Substitutions in a minibinder against L-ribulose-5-phosphate 4-epimerase

Target, L-ribulose-5-phosphate 4-epimerase from Propionivibrio: MNDLIEKAIADFILAARRAYDARIQTGNGGNLSVRIGNTGMMVVKASGVSFVDSAPDTVVVTDLEGRVIEGDRSPTRELLLHSVLYREFSHFDAIVHTHSPYAIAWSLSGKDIPPITKQSLLKLPGPIPVVPVDTPEVTTADIPKICALLKENPKRLAFVLQGHGIVALGRSAAEAEHLAEFVEETAQVAWLAAIGRNAGLIA

Starting binder, an 83-residue minibinder: SEEARELAALAQERFGGKPELLALLKAFLDEVNDENMEALGGYLNRFNQATVTPDDKEAIVELRRLRFRIYRAEMAAKKARGQ

The site was mostly loop. On the target it took in the N-terminal stretch D3 to E6, the loop N38 to G40, strand residues M41 and V61, and the loop running from E65 to E70. The binder met it with helices 3 and 4. Binder F68 lay against target I5, M41, V61, I69 and E70, while binder E38 and R64 hydrogen-bonded to the backbone of target N38 and T39, respectively. All structures and binding outcomes here were computed, not measured. Each variant was built on and compared with the working design, the best one up to that point.

1. As a result of R65T+R67N, predicted affinity fell sharply. On helix 4, binder T65 still packed against target I69, but its hydrogen bond went to the backbone of I69, where the arginine had bonded to V68. Binder N67 lost the arginine's bond to the target T39 backbone, and binder N48 let go of target E65. Shorter reach may have been the cost, though the two substitutions were not separated. The starting binder remained the working design.

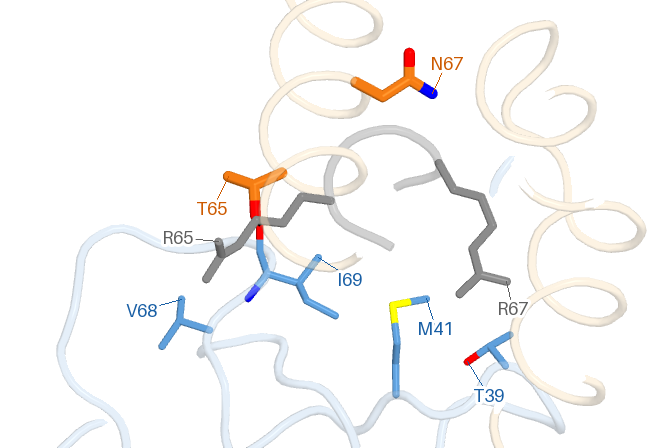
R65T+R67N near target T39, M41, V68 and I69, with old side chains in gray, new ones in orange and target residues in blue. Dashes in these pictures mark polar contacts in a single prediction; the description keeps to bonds found in a majority of the models.

2. In a word, the prediction for V52S+V61L was better. Binder position 52, in a loop, had no lasting target contact before or after. Binder L61 packed against target R67 as the valine had, and its greater length may have suited the aliphatic stem of that arginine. Binder N48 and K57 gained hydrogen bonds to the same target residue, and binder Q49 reached target R87, although binder E58 lost its salt bridge to target R67. Both substitutions entered the working design.

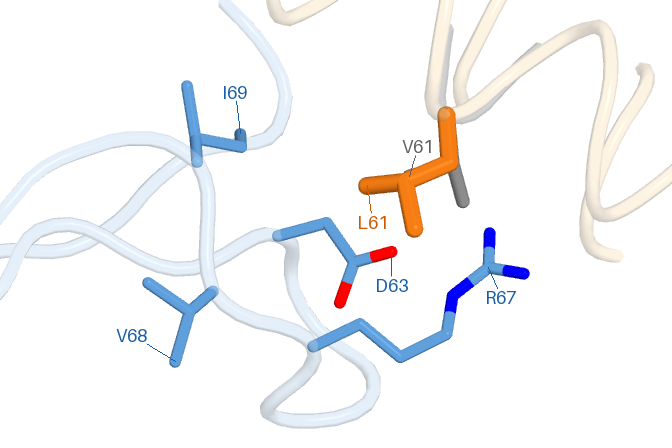
V61L beside target D63, R67, V68 and I69.

3. What D34E+K79R did was reduce predicted binding. Binder E34, on helix 3, leaned on target L4 just as the aspartate had. Late in helix 4, binder K79 had formed a salt bridge with target E6, whereas R79 only grazed target D3 and E6. The missing bridge was a plausible cost in this pairing, but D34E could also have contributed. Neither was kept.

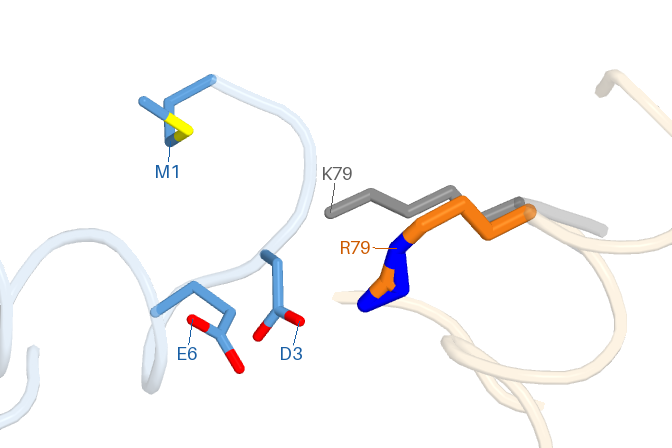
K79R near target M1, D3 and E6.

4. Carrying L61V+F68V, the binder formed a modelled interaction that roughly matched that of the working design. Binder V61 still rested on target R67. Binder V68 lost touch with target V61 but retained I5, M41, I69 and E70, suggesting that this patch could accept a small aliphatic side chain. Binder E58 and R72 gained salt bridges while binder K79 lost its own, so compensation was possible. The working design was unchanged.

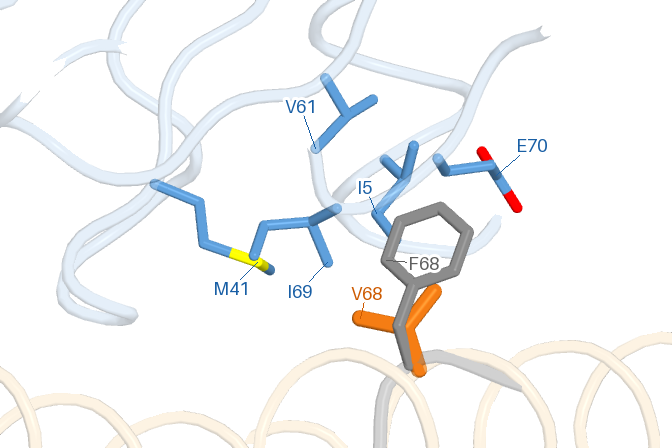
F68V among target I5, M41, V61, I69 and E70.

5. Carrying L61K+F68K, the binder was severely impaired in predicted binding. No reliable pose emerged, leaving only the old contacts to reason from. Lysine at binder position 61 would have faced the like charge of target R67, and lysine at 68 would have brought a charge onto a largely hydrophobic patch. Either could have been damaging, and both were dropped.

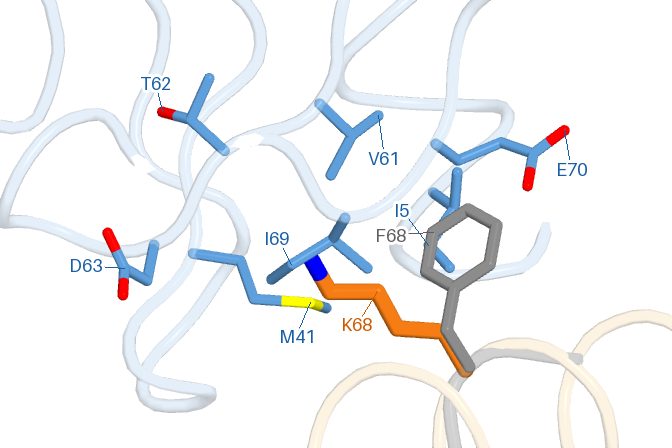
F68K, with the variant laid onto the earlier pose, beside target I5, M41, V61, I69 and E70.

6. Once R67Q+Y71F+K79R was introduced, the predicted interaction strengthened. Binder Q67 gave up the bond to the target T39 backbone. Binder F71, lacking the hydroxyl, lost the bond to the target L4 backbone but stayed against target D3 and I5. Binder D34 now bonded to that L4 backbone, and binder M37 packed on L4. Binder R79 formed salt bridges with both target D3 and E6, unlike in variant 3, so its behavior seemed to depend on its surroundings. Closer engagement of the target's N-terminus may explain the gain, which could not be assigned to any one substitution. All three joined the working design.

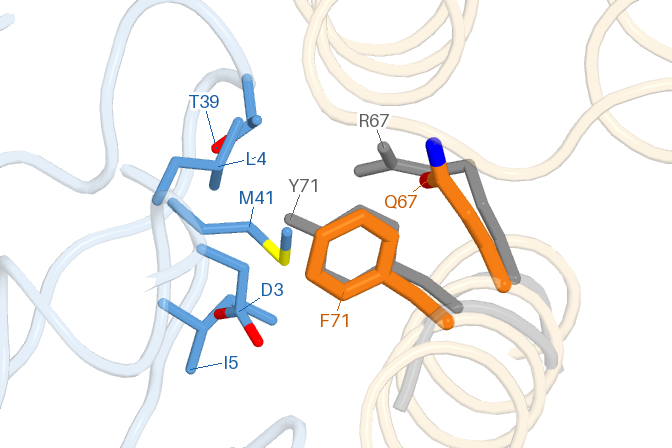
Y71F and R67Q near target D3, L4, I5, T39 and M41.

7. With E38Q+R64L+R79H, predicted affinity decreased steeply, and the binder could not be placed with confidence. Binder E38 had bonded to the target N38 backbone, R64 to the target T39 backbone, and R79 to the target's acidic D3 and E6. Leucine has no side-chain hydrogen bond donor and histidine is mostly neutral, so several polar anchors may have weakened together. The variant was set aside.

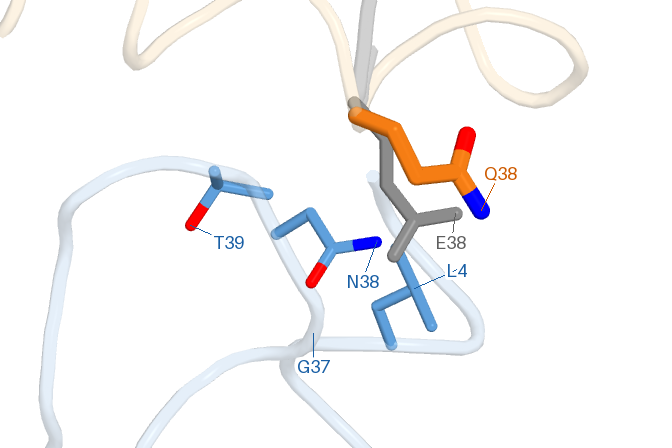
E38Q beside target L4, G37, N38 and T39.

8. Summed up in a word, M37F+F68W was predicted to be neutral. Binder position 37 traded contact with target L4 for I5, T39 and M41. Binder W68 kept the phenylalanine's partners and also reached target I36 and M41. Meanwhile binder R64 lost its packing on target G40, and binder R79 its bridge to target E6. The patch apparently had room for larger rings, with no net benefit, and the working design stood.

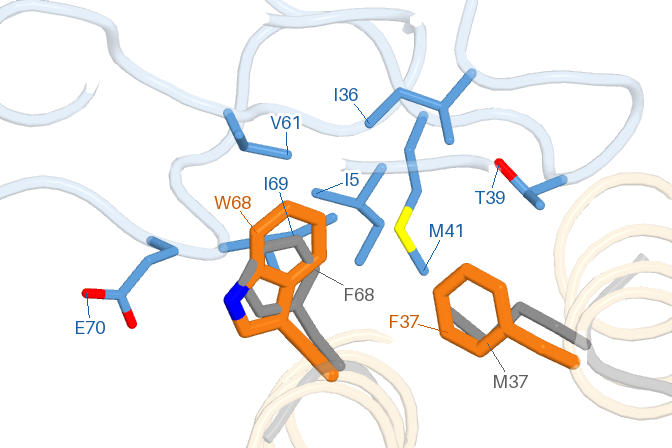
F68W and M37F among target I5, I36, T39, M41, V61, I69 and E70.

9. The effect of K57L+L61Q+R69V was to cut predicted binding heavily. Binder K57 had made a salt bridge with target E65 and a backbone hydrogen bond with target R67, and binder L61 had packed on that arginine. Binder R69 had only brushed target E70. None of the replacements held a lasting contact, and the pose moved. Losing the grip on the target's E65 to R67 segment was the likeliest cause. Nothing was carried forward.

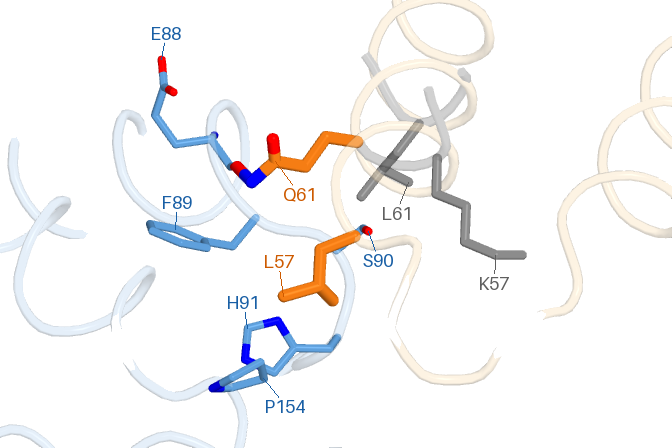
L61Q and K57L, with the old binder laid onto the new pose, near target E88, F89, S90, H91 and P154.

10. Carrying N48P+R69K+M75G, the binder made a weaker modelled interaction than the working design did. Binder P48 lost the asparagine's hydrogen bonds to target E65 and R67, and the bridge from binder K57 to target E65 went too. Binder G75 scarcely reached target D3, where the methionine had packed, and binder K69 made no lasting contact. Proline and glycine may also have unsettled their helices. These were not kept.

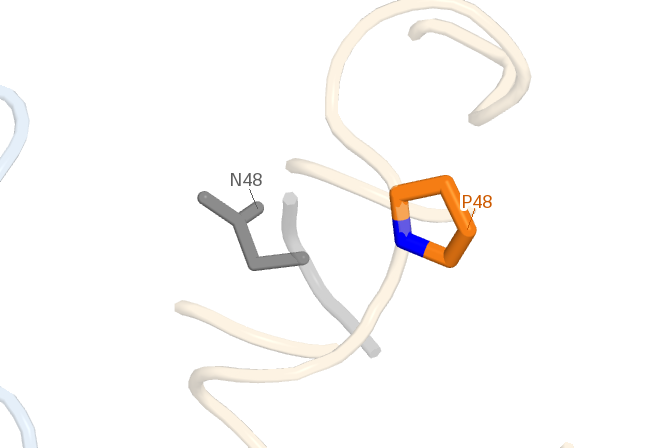
N48P, with the old binder laid onto the new pose and no target residue close enough to draw.

11. With R64G+F68N, the binder was greatly impaired in predicted binding and had no dependable pose. Glycine removed the binder side chain that had bonded to the target T39 backbone and packed on target G40 and I69. Asparagine offered a small polar group to the patch around target I5, V61 and I69. Together they probably stripped the center of the interface, and the working design stayed.

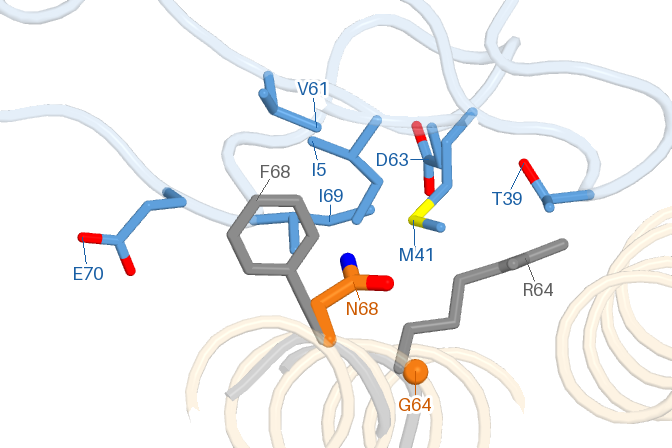
F68N and R64G, with the variant laid onto the earlier pose, near target I5, T39, M41, V61, D63, I69 and E70.

12. Once E38D+L61E+R72G was in place, the predicted interaction weakened greatly. The binder adopted a different pose, though its D38 still touched target L4 and bonded to the target N38 backbone. Binder E61 made no stable contact, despite the opposite charge of target R67. Binder G72 lost the arginine's packing on target I5 and its salt bridge with target E6. The losses on helix 4 seemed the likelier cause, and the variant was dropped.

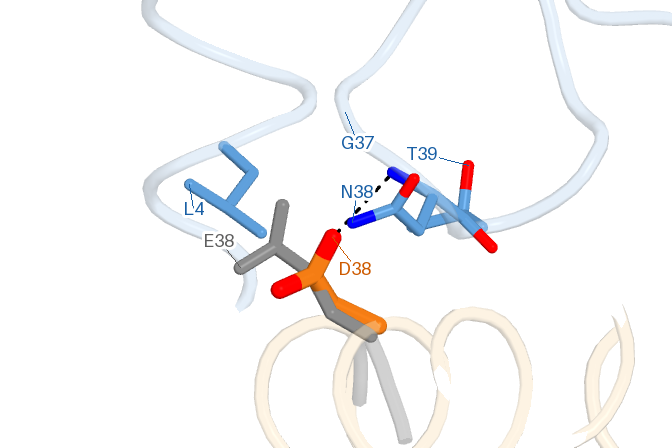
E38D beside target L4, G37, N38 and T39.

13. After N45D+F68I, predicted affinity held about level. Binder D45, on helix 3, sat against target G40 as the asparagine had. Binder I68 covered target I5, V61, I69 and E70 and added M41, while binder R64 lost its packing on target G40. As in variant 4, an aromatic ring appeared dispensable at binder position 68. The working design was retained.

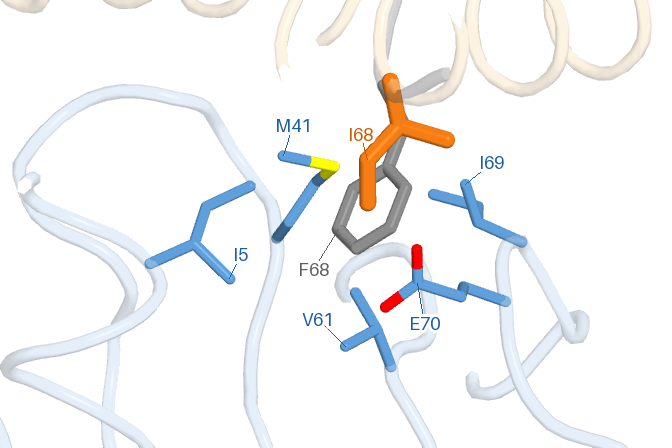
F68I among target I5, M41, V61, I69 and E70.

14. Put briefly, E38W+F68M+R72Q was predicted to be far worse. No trustworthy pose was found. Methionine preserved the hydrophobic character of binder position 68, so suspicion fell more on the other two substitutions, without clearing it. Tryptophan put bulk where binder E38 had fitted against target L4 and N38, and glutamine removed the charge that binder R72 had paired with target E6. None was adopted.

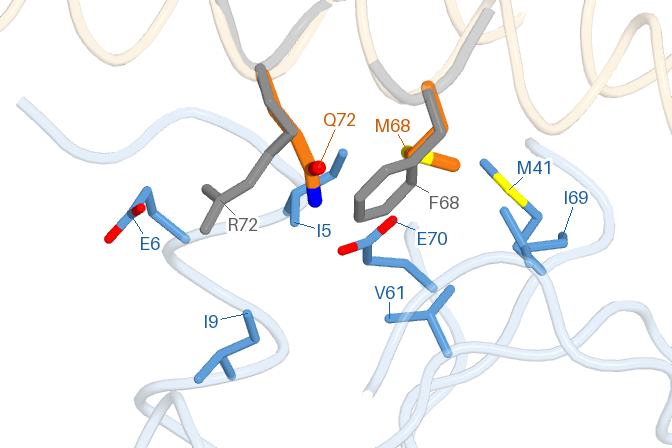
F68M and R72Q, with the variant laid onto the earlier pose, near target I5, E6, I9, M41, V61, I69 and E70.

15. What E38L+R64V did was lower predicted binding by a wide margin. Both backbone hydrogen bonds to the target's N38 and T39 disappeared, and the new side chains only skimmed the surface. The pose slid, pulling binder D34 off target D3 and L4 and bringing binder L40 and L44 against target M41 and D63. Nonpolar side chains seemed a poor match for the exposed loop backbone. The working design stayed as it was.

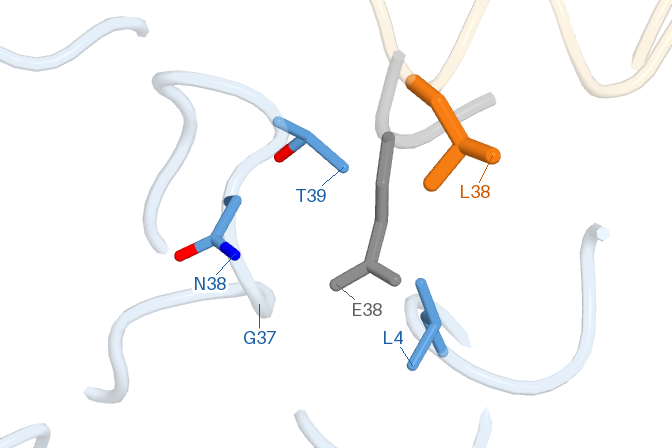
E38L beside target L4, G37, N38 and T39.

16. Carrying R64M+F71Y+R79K, the binder formed a far weaker predicted interaction than the working design, with no confident placement. Binder Y71 and K79 were the starting residues and had both supported a pose earlier, though alongside binder R67. That pointed tentatively to R64M. With Q67 already in place, methionine left neither of the binder arginines that had originally bonded to the target T39 backbone. The variant was not kept.

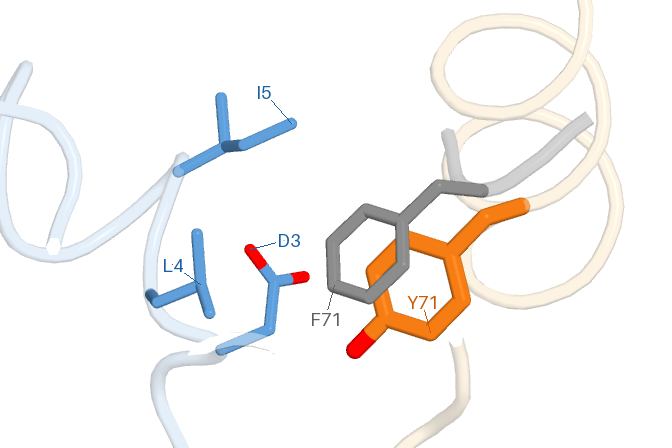
F71Y, with the variant laid onto the earlier pose, beside target D3, L4 and I5.

The best design overall was variant 6, carrying V52S+V61L+R67Q+Y71F+K79R. It was predicted to bind far better than the starting binder, and its interface was modelled with confidence.

Final binder: SEEARELAALAQERFGGKPELLALLKAFLDEVNDENMEALGGYLNRFNQATSTPDDKEAILELRRLQFRIFRAEMAAKRARGQ

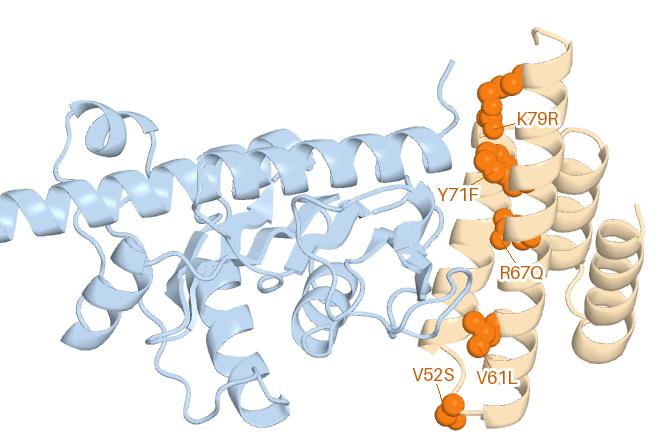
The final complex, with the target in pale blue, the binder in pale orange and side chains that differ from the start as orange spheres.

The predictions favored a hydrophobic center ringed by polar anchors. Against target I5, V61 and I69, binder position 68 accepted phenylalanine, valine, isoleucine or tryptophan. Variants with lysine, asparagine or methionine there fared badly, each alongside other substitutions. Binder position 61 did well with leucine or valine against target R67, and poorly in variants with lysine, glutamine or glutamate.

At the target's N38 to G40 loop, the predictions favored keeping binder E38 and R64. Every variant replacing either was far worse, although neither was changed alone. They also favored binder N48 and K57 facing target E65 and R67, and binder R65 along target V68 and I69. At the target's N-terminus, the preferred arrangement had binder D34 bonding to the L4 backbone, F71 and M75 supplying packing, and R72 and R79 meeting the acidic patch of D3 and E6. The computed results argued against swapping these polar anchors for nonpolar side chains, and against proline or glycine in the contacting helices.